# A minibinder for a DeoR-like sensor domain

The target is the DeoR-like transcriptional repressor C-terminal sensor domain-containing protein from Olsenella sp. oral taxon 809.

Target sequence: MSAAKAILGCSGLSAEEGLTTLVSHETSINALMLERSERHIIVADSGKLGANSSFCYGSPSQVDTLVTDASANPSLLESLLDAGVGTMMRVEVQND

Starting binder: SKAEKIMEKYLSELYSIIIKLRKAEKLSREERLKLVEKFFEILEKMPEEDNVKFVLNLGGMDLPKEFIEDFKEEGEKLQKKNGRKIIIFN

Predicted complex (target, then binder):
């Protein structure tokens, strides 16, 4: 049996509503990808943290690793950790 | 652990590539394809505990839509070359 890693974007990730997307038909597909994969890596720039979009498809505890940028608000990161996000990476991108 | 640090290094590199591609309105097609190729090279280097299958969902990463095909083409090349399964969604 093989383990699957999922690398996913999102429209929003908040402690209150979890992972959200703008597109209704993506809700079921995104939820299924979380169900079928064992490790969930979420890529979301800092502007998406604390944001809520139209359709929820996953909880914060389903995020094993959050990859975001150095502008991420520390208070929002702490609330996401409290909500169950596994690990967090703040990436400093040097190119414009 | 060491495996976690290696994973973090490669995830940081992938994120940087995503940011560069997001700005791709100013990149030539050749430059874009090089970044997409590098993205998949990094995926190949990620530590594997078992026969890991990747699910890559580009939706929500704010990439230009024309790049989705570039990602699908490069992913297919890697599957033929290495047998590693990469499923790409938009």
């Amino acid at each position: 049996m093989s383990a699957a890693k999922a690398i996913l974007g999102c429209s929003g990730l908040s402690a209150e509503e979890g992972l959200t997307t703008l597109v209704s038909h993506e809700t079921s597909i995104n939820a299924l990808m979380l169900e079928r994969s064992e490790r969930h890596i979420i890529v979301a720039d800092s502007g998406k943290l604390g944001a809520n979009s139209s359709f929820c498809y996953g909880s914060p505890s389903q995020v094993d690793t959050l990859v975001t940028d150095a502008s991420a608000n520390p208070s929002l990161l702490e609330s996401l950790l409290d909500a169950g996000v596994g690990t967090m990476m703040r990436v400093e991108v040097q190119n414009d | 652990s060491k495996a976690e640090k290696i994973m973090e290094k490669y995830l940081s590199e992938l994120y940087s590539i995503i940011i560069k591609l997001r700005k791709a309105e100013k990149l030539s097609r050749e430059e874009r394809l090089k970044l997409v190729e590098k993205f998949f090279e990094i995926l190949e280097k990620m530590p594997e505990e078992d026969n890991v299958k990747f699910v890559l969902n580009l939706g929500g990463m704010d990439l230009p839509k024309e790049f989705i095909e570039d990602f699908k083409e490069e992913g297919e090349k890697l599957q033929k070359k290495n047998g590693r399964k990469i499923i790409i969604f938009n």

Every structure and binding effect here is computed, not measured.

## The first strand and the loop after it

If the binder takes Met61 to Tyr and Asn90 to His, its complex is predicted to form far less readily, so both are dropped. The loop's Tyr61 hydrogen-bonds to the backbone of target Val43 but gives up methionine's packing on Ile7 and Leu8. Next door, binder Asp62 loses its salt bridge to target Lys48. Position 90 makes no steady contact either way.

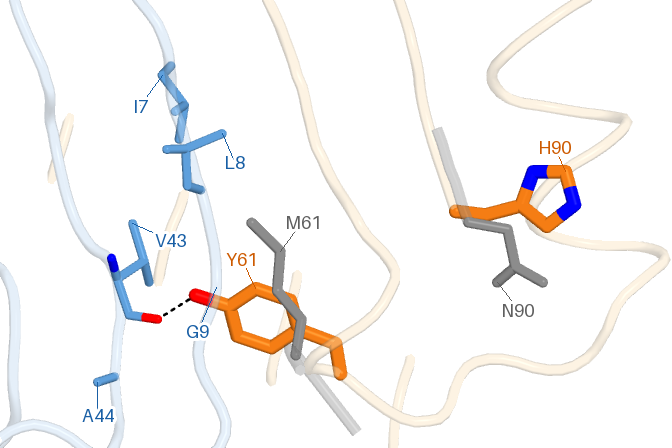
Met61 to Tyr and Asn90 to His, with target Ile7, Leu8, Gly9 and Val43; old side chains are gray, new ones orange and target residues blue. The close-ups each come from a single predicted structure, whose polar contacts are dashed; the discussion ignores those that don't recur across predictions.

Given Leu56 to Thr and Asp62 to Lys, predicted binding drops, and neither stays. The shorter threonine only grazes target Ile7, which leucine packs against, and lysine cannot form a salt bridge with target Lys48. Either loss could matter.

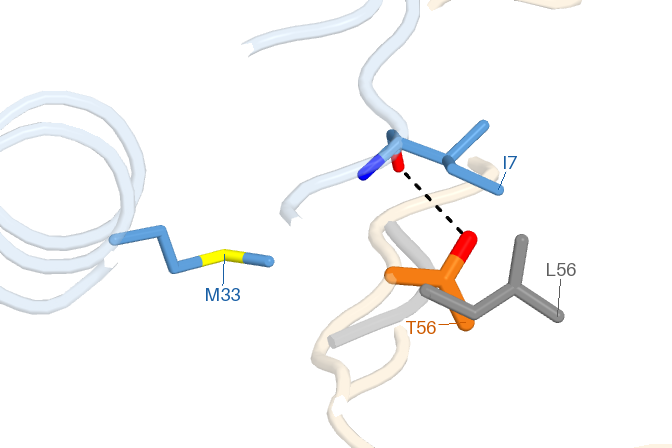
Leu56 to Thr, with target Ile7 and Met33.

## The helices, second strand and connecting loops

I'd call Tyr15 to Trp with Leu43 to His a predicted loser, so we leave it. In the first helix, Tyr15 lies across target Val43, Val67, Thr68, Asp69, Val91 and Val93. Tryptophan reaches Ala44 and Asp45 but loses Val93 and the hydrogen bond to Asp69. In the second helix, position 43 loses a faint touch on target Ile7.

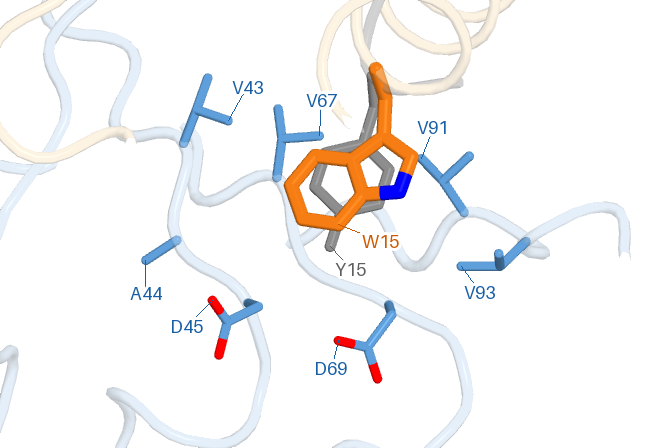
Tyr15 to Trp, with target Val43, Asp45, Asp69 and Val93.

Following Phe89 to Trp, predicted affinity is roughly maintained, and Phe89 stays. From the second strand, either ring packs on target Ile29 and Met33. Binder Tyr15 loses its hydrogen bond to target Asp69 here too, suggesting that this bond is dispensable.

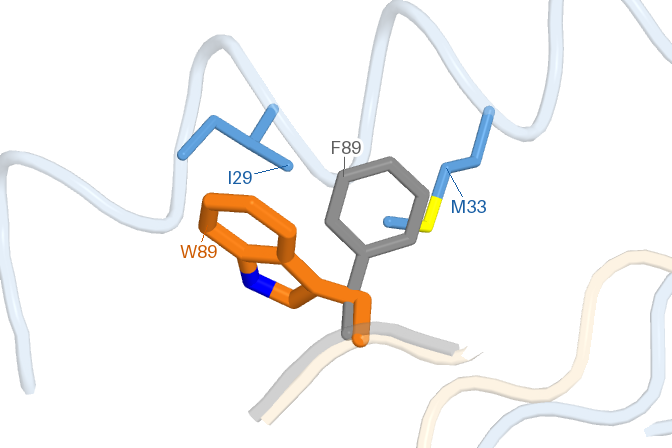
Phe89 to Trp, with target Ile29 and Met33.

With Arg22 to Glu, the complex is expected to form less readily, so arginine remains. This first-helix residue trades a salt bridge with target Asp45 for like charges side by side, and repulsion is the likely cost.

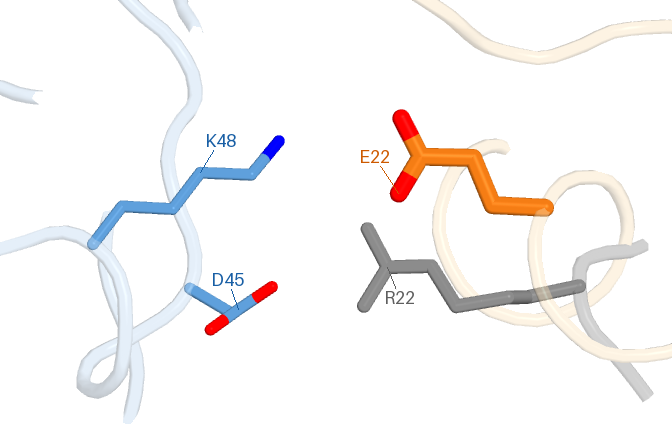
Arg22 to Glu, with target Asp45 and Lys48.

Modelled binding stays about level with Glu49 to Gln, which is not adopted. Neither side chain contacts the target steadily from this loop, so the charge seems to matter little.

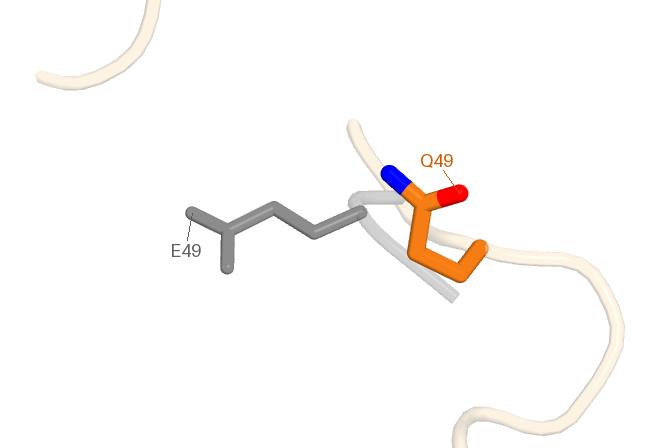
Glu49 to Gln, with the old binder laid onto the new pose and no target residue close enough to draw.

Tyr15 to Leu with Val52 to Ala is a predicted loser and is discarded. Leucine keeps the hydrophobic contacts with target Val43, Val67 and Val91 but misses Asp69 and Val93. Loop position 52 only brushes the target before and after.

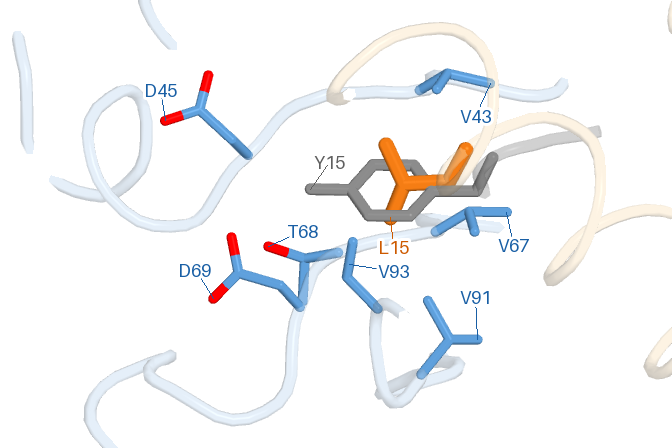
Tyr15 to Leu, with target Val43, Val67, Asp69, Val91 and Val93.

After Lys23 to Arg and Val52 to Glu, predicted affinity increases, making this the best design so far. Glu52 packs on target Ala4 and Lys5 and forms a salt bridge with that lysine. Arg23 gives up the old contacts with target Asp96 and just grazes Asn95. The new charge pair is a plausible source of the gain, though it is not tested alone.

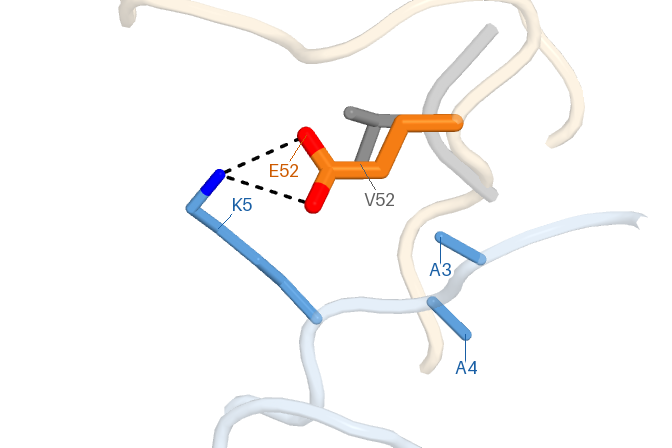
Val52 to Glu, with target Ala3, Ala4 and Lys5.

## Around the target's Val43 and Asp45

If the binder takes Tyr15 to Val and Arg22 to Tyr, the complex should form less readily by prediction, and both are dropped. Little Val15 reaches only target Val43, Val67 and Val91. Tyr22 packs on target Asp45 and hydrogen-bonds to Lys48, but the salt bridge is gone.

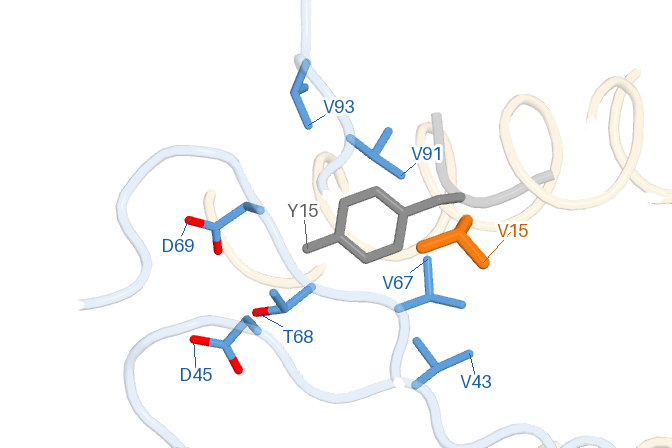
Tyr15 to Val, with target Val43, Val67, Asp69, Val91 and Val93.

Given Arg22 to Tyr and Met61 to Ile, computed binding drops, so neither is kept. Tyr22 now hardly meets target Asp45, while Ile61 holds Gly9 and Val43 but loses Ile7 and Leu8. As in the other replacements of Arg22, the missing salt bridge may contribute.

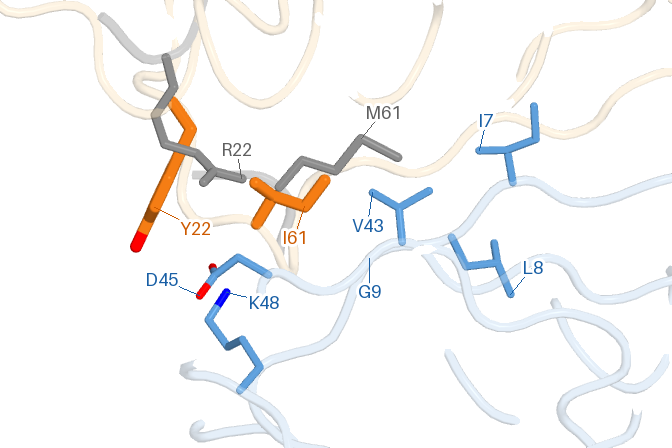
Met61 to Ile and Arg22 to Tyr, with target Ile7, Leu8, Val43 and Asp45.

## The strand pairing and the first helix

I'd call Asn57 to Ile about neutral for predicted binding, and it is not carried forward. This first-strand residue pairs backbone to backbone with target Ile7 and Gly9. Isoleucine keeps the Ile7 pairing, loses that with Gly9, and packs on target Asn30 instead of hydrogen-bonding to it. A polar side chain appears optional.

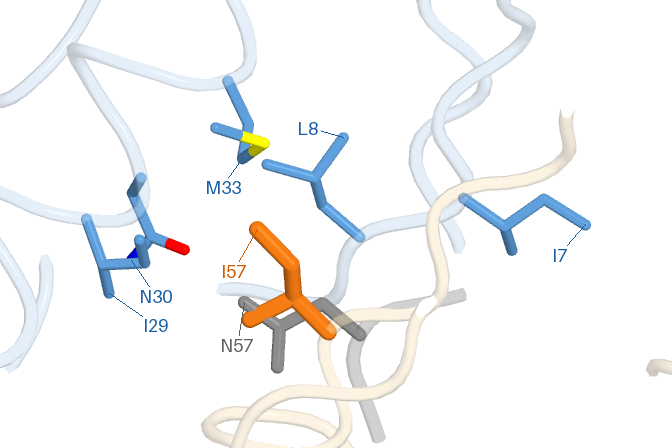
Asn57 to Ile, with target Ile7, Leu8, Asn30 and Met33.

Following Ser16 to Arg and Asn57 to Val, predicted affinity increases, and both join the best design so far. Where serine scarcely reaches the target, Arg16 packs on Val91 and hydrogen-bonds to the backbone of Glu92. Val57, a natural strand former, keeps the pairing with target Ile7 and the packing on Leu8 and Met33. The credit cannot be divided between them.

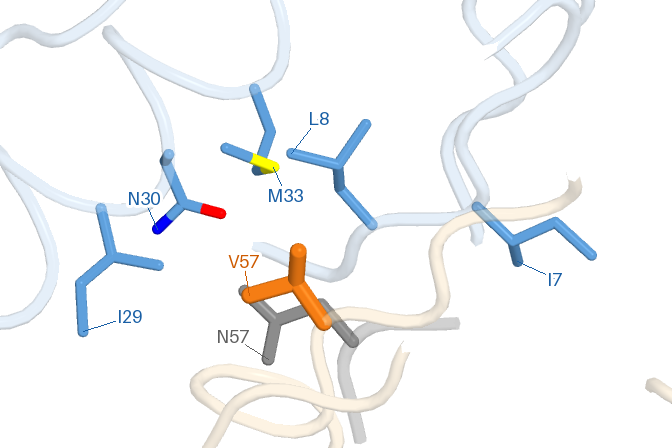
Asn57 to Val, with target Ile7, Leu8, Asn30 and Met33.

With Tyr15 to Arg and Arg23 to Tyr, the complex is predicted to form far less readily, and the variant is set aside. Arg15 makes salt bridges with target Asp45 and Asp69 but packs only on Val91. Binder Arg16 loses its contacts, and position 23 loses a hydrogen bond to target Asn95. Charge pairs seem a poor substitute for covering this hydrophobic patch.

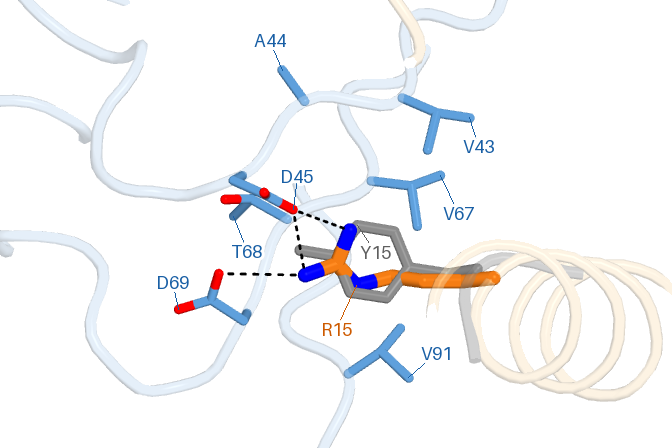
Tyr15 to Arg, with target Val43, Asp45, Val67, Asp69 and Val91.

## The second strand, first helix and loops

Given Ile87 to Gln, predicted binding rises, and this becomes the best design so far. Neither side chain at this second-strand position contacts the target steadily. Elsewhere, binder Glu48 takes over from Glu52 in the salt bridge to target Lys5, but the contacts do not clearly explain the gain.

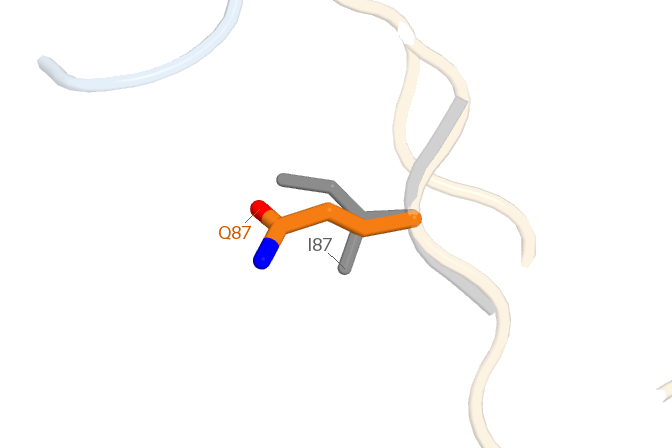
Ile87 to Gln, with no target residue close enough to draw.

I'd call Tyr15 to Leu with Lys53 to Ser a heavy loser in the predictions, and neither stays. Leu15 loses target Val93 and the hydrogen bond that tyrosine now makes to Asp45. In the loop, Ser53 keeps a backbone bond with target Ala4 but lets go of Ser2 and Ala3. Binder Glu48 also loses its salt bridge.

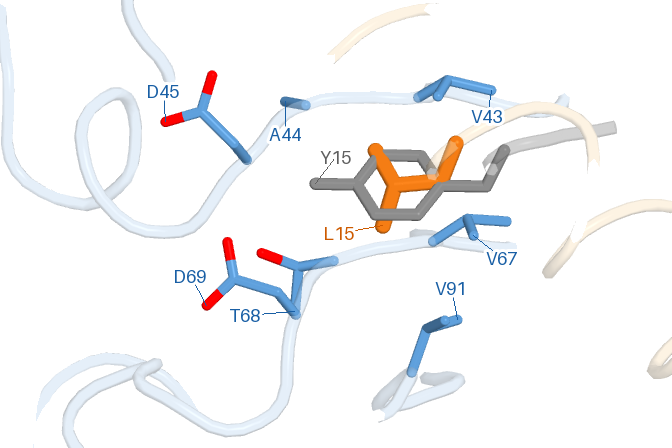
Tyr15 to Leu, with target Val43, Asp45, Val67, Asp69 and Val91.

Following Met61 to Leu, modelled affinity is about maintained, and methionine is retained. Leucine packs on target Val43 instead of Ile7 and Leu8. Losing those contacts is therefore unlikely to explain, by itself, the earlier results with tyrosine and isoleucine.

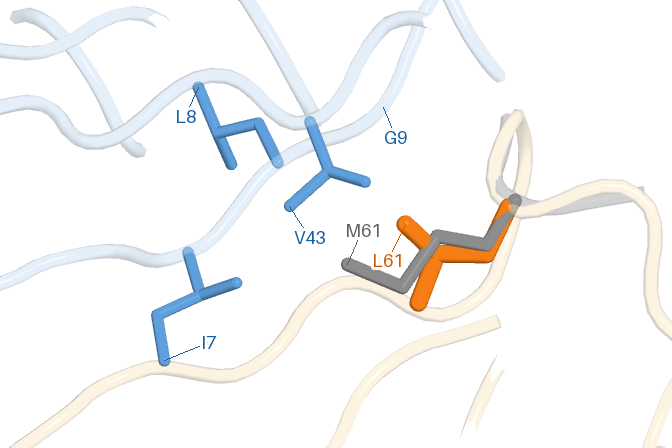
Met61 to Leu, with target Ile7, Leu8 and Val43.

If the binder takes Tyr15 to Leu and Leu21 to Ile, its complex is expected to form less readily, so both are dropped. Position 21, in the first helix, has no steady target contact either way. Leu15 again lacks target Val93 and the Asp45 hydrogen bond, pointing to tyrosine's reach as the likelier factor.

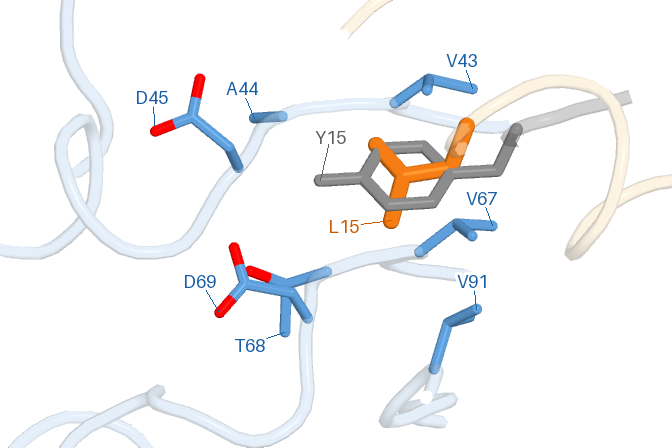
Tyr15 to Leu, with target Val43, Asp45, Val67, Asp69 and Val91.

## What this target wants

The best design overall carries Ser16 to Arg, Lys23 to Arg, Val52 to Glu, Asn57 to Val and Ile87 to Gln. It is predicted to bind far better than the start, with a confidently modelled interface.

Final binder: SKAEKIMEKYLSELYRIIIKLRRAEKLSREERLKLVEKFFEILEKMPEEDNEKFVLVLGGMDLPKEFIEDFKEEGEKLQKKNGRKIQIFN

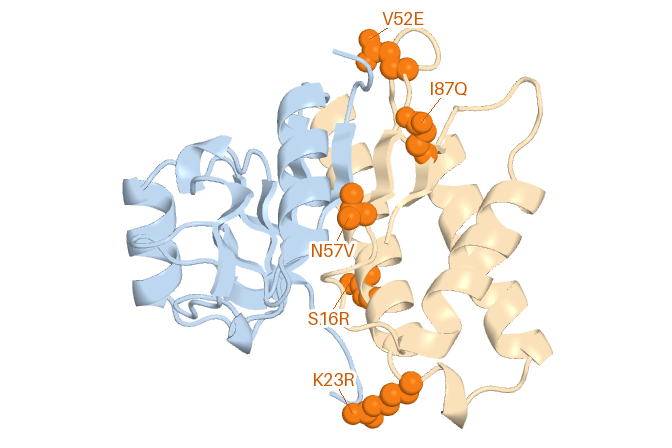
The final complex, with the target pale blue, the binder pale orange and side chains that differ from the start as orange spheres.

The predictions favor a binder whose first helix covers the target's hydrophobic patch around Val43, Val67, Val91 and Val93, with Leu11 and Tyr15 at the center. Every variant replacing Tyr15 fares worse, although each includes another replacement. Arg22 supplies a positive charge for target Asp45, and Arg16 reaches the backbone of target Glu92.

They also favor a strand, binder residues 54 to 57, paired with target Lys5 through Ile7 and bearing hydrophobic side chains. Binder position 61 accepts methionine or leucine, and position 89 accepts phenylalanine or tryptophan against target Ile29 and Met33. The favored designs place acidic residues near the target's lysines: binder Glu48 or Glu52 for Lys5, and Asp62 for Lys48. Glutamine is preferred at binder position 87, for reasons that remain unclear.

On these predictions, avoid a negative charge at binder position 22 and be wary of replacing Tyr15. With less certainty, also avoid shortening binder Leu56 or Lys53, reversing the charge at 62, or putting a bulky ring at 61.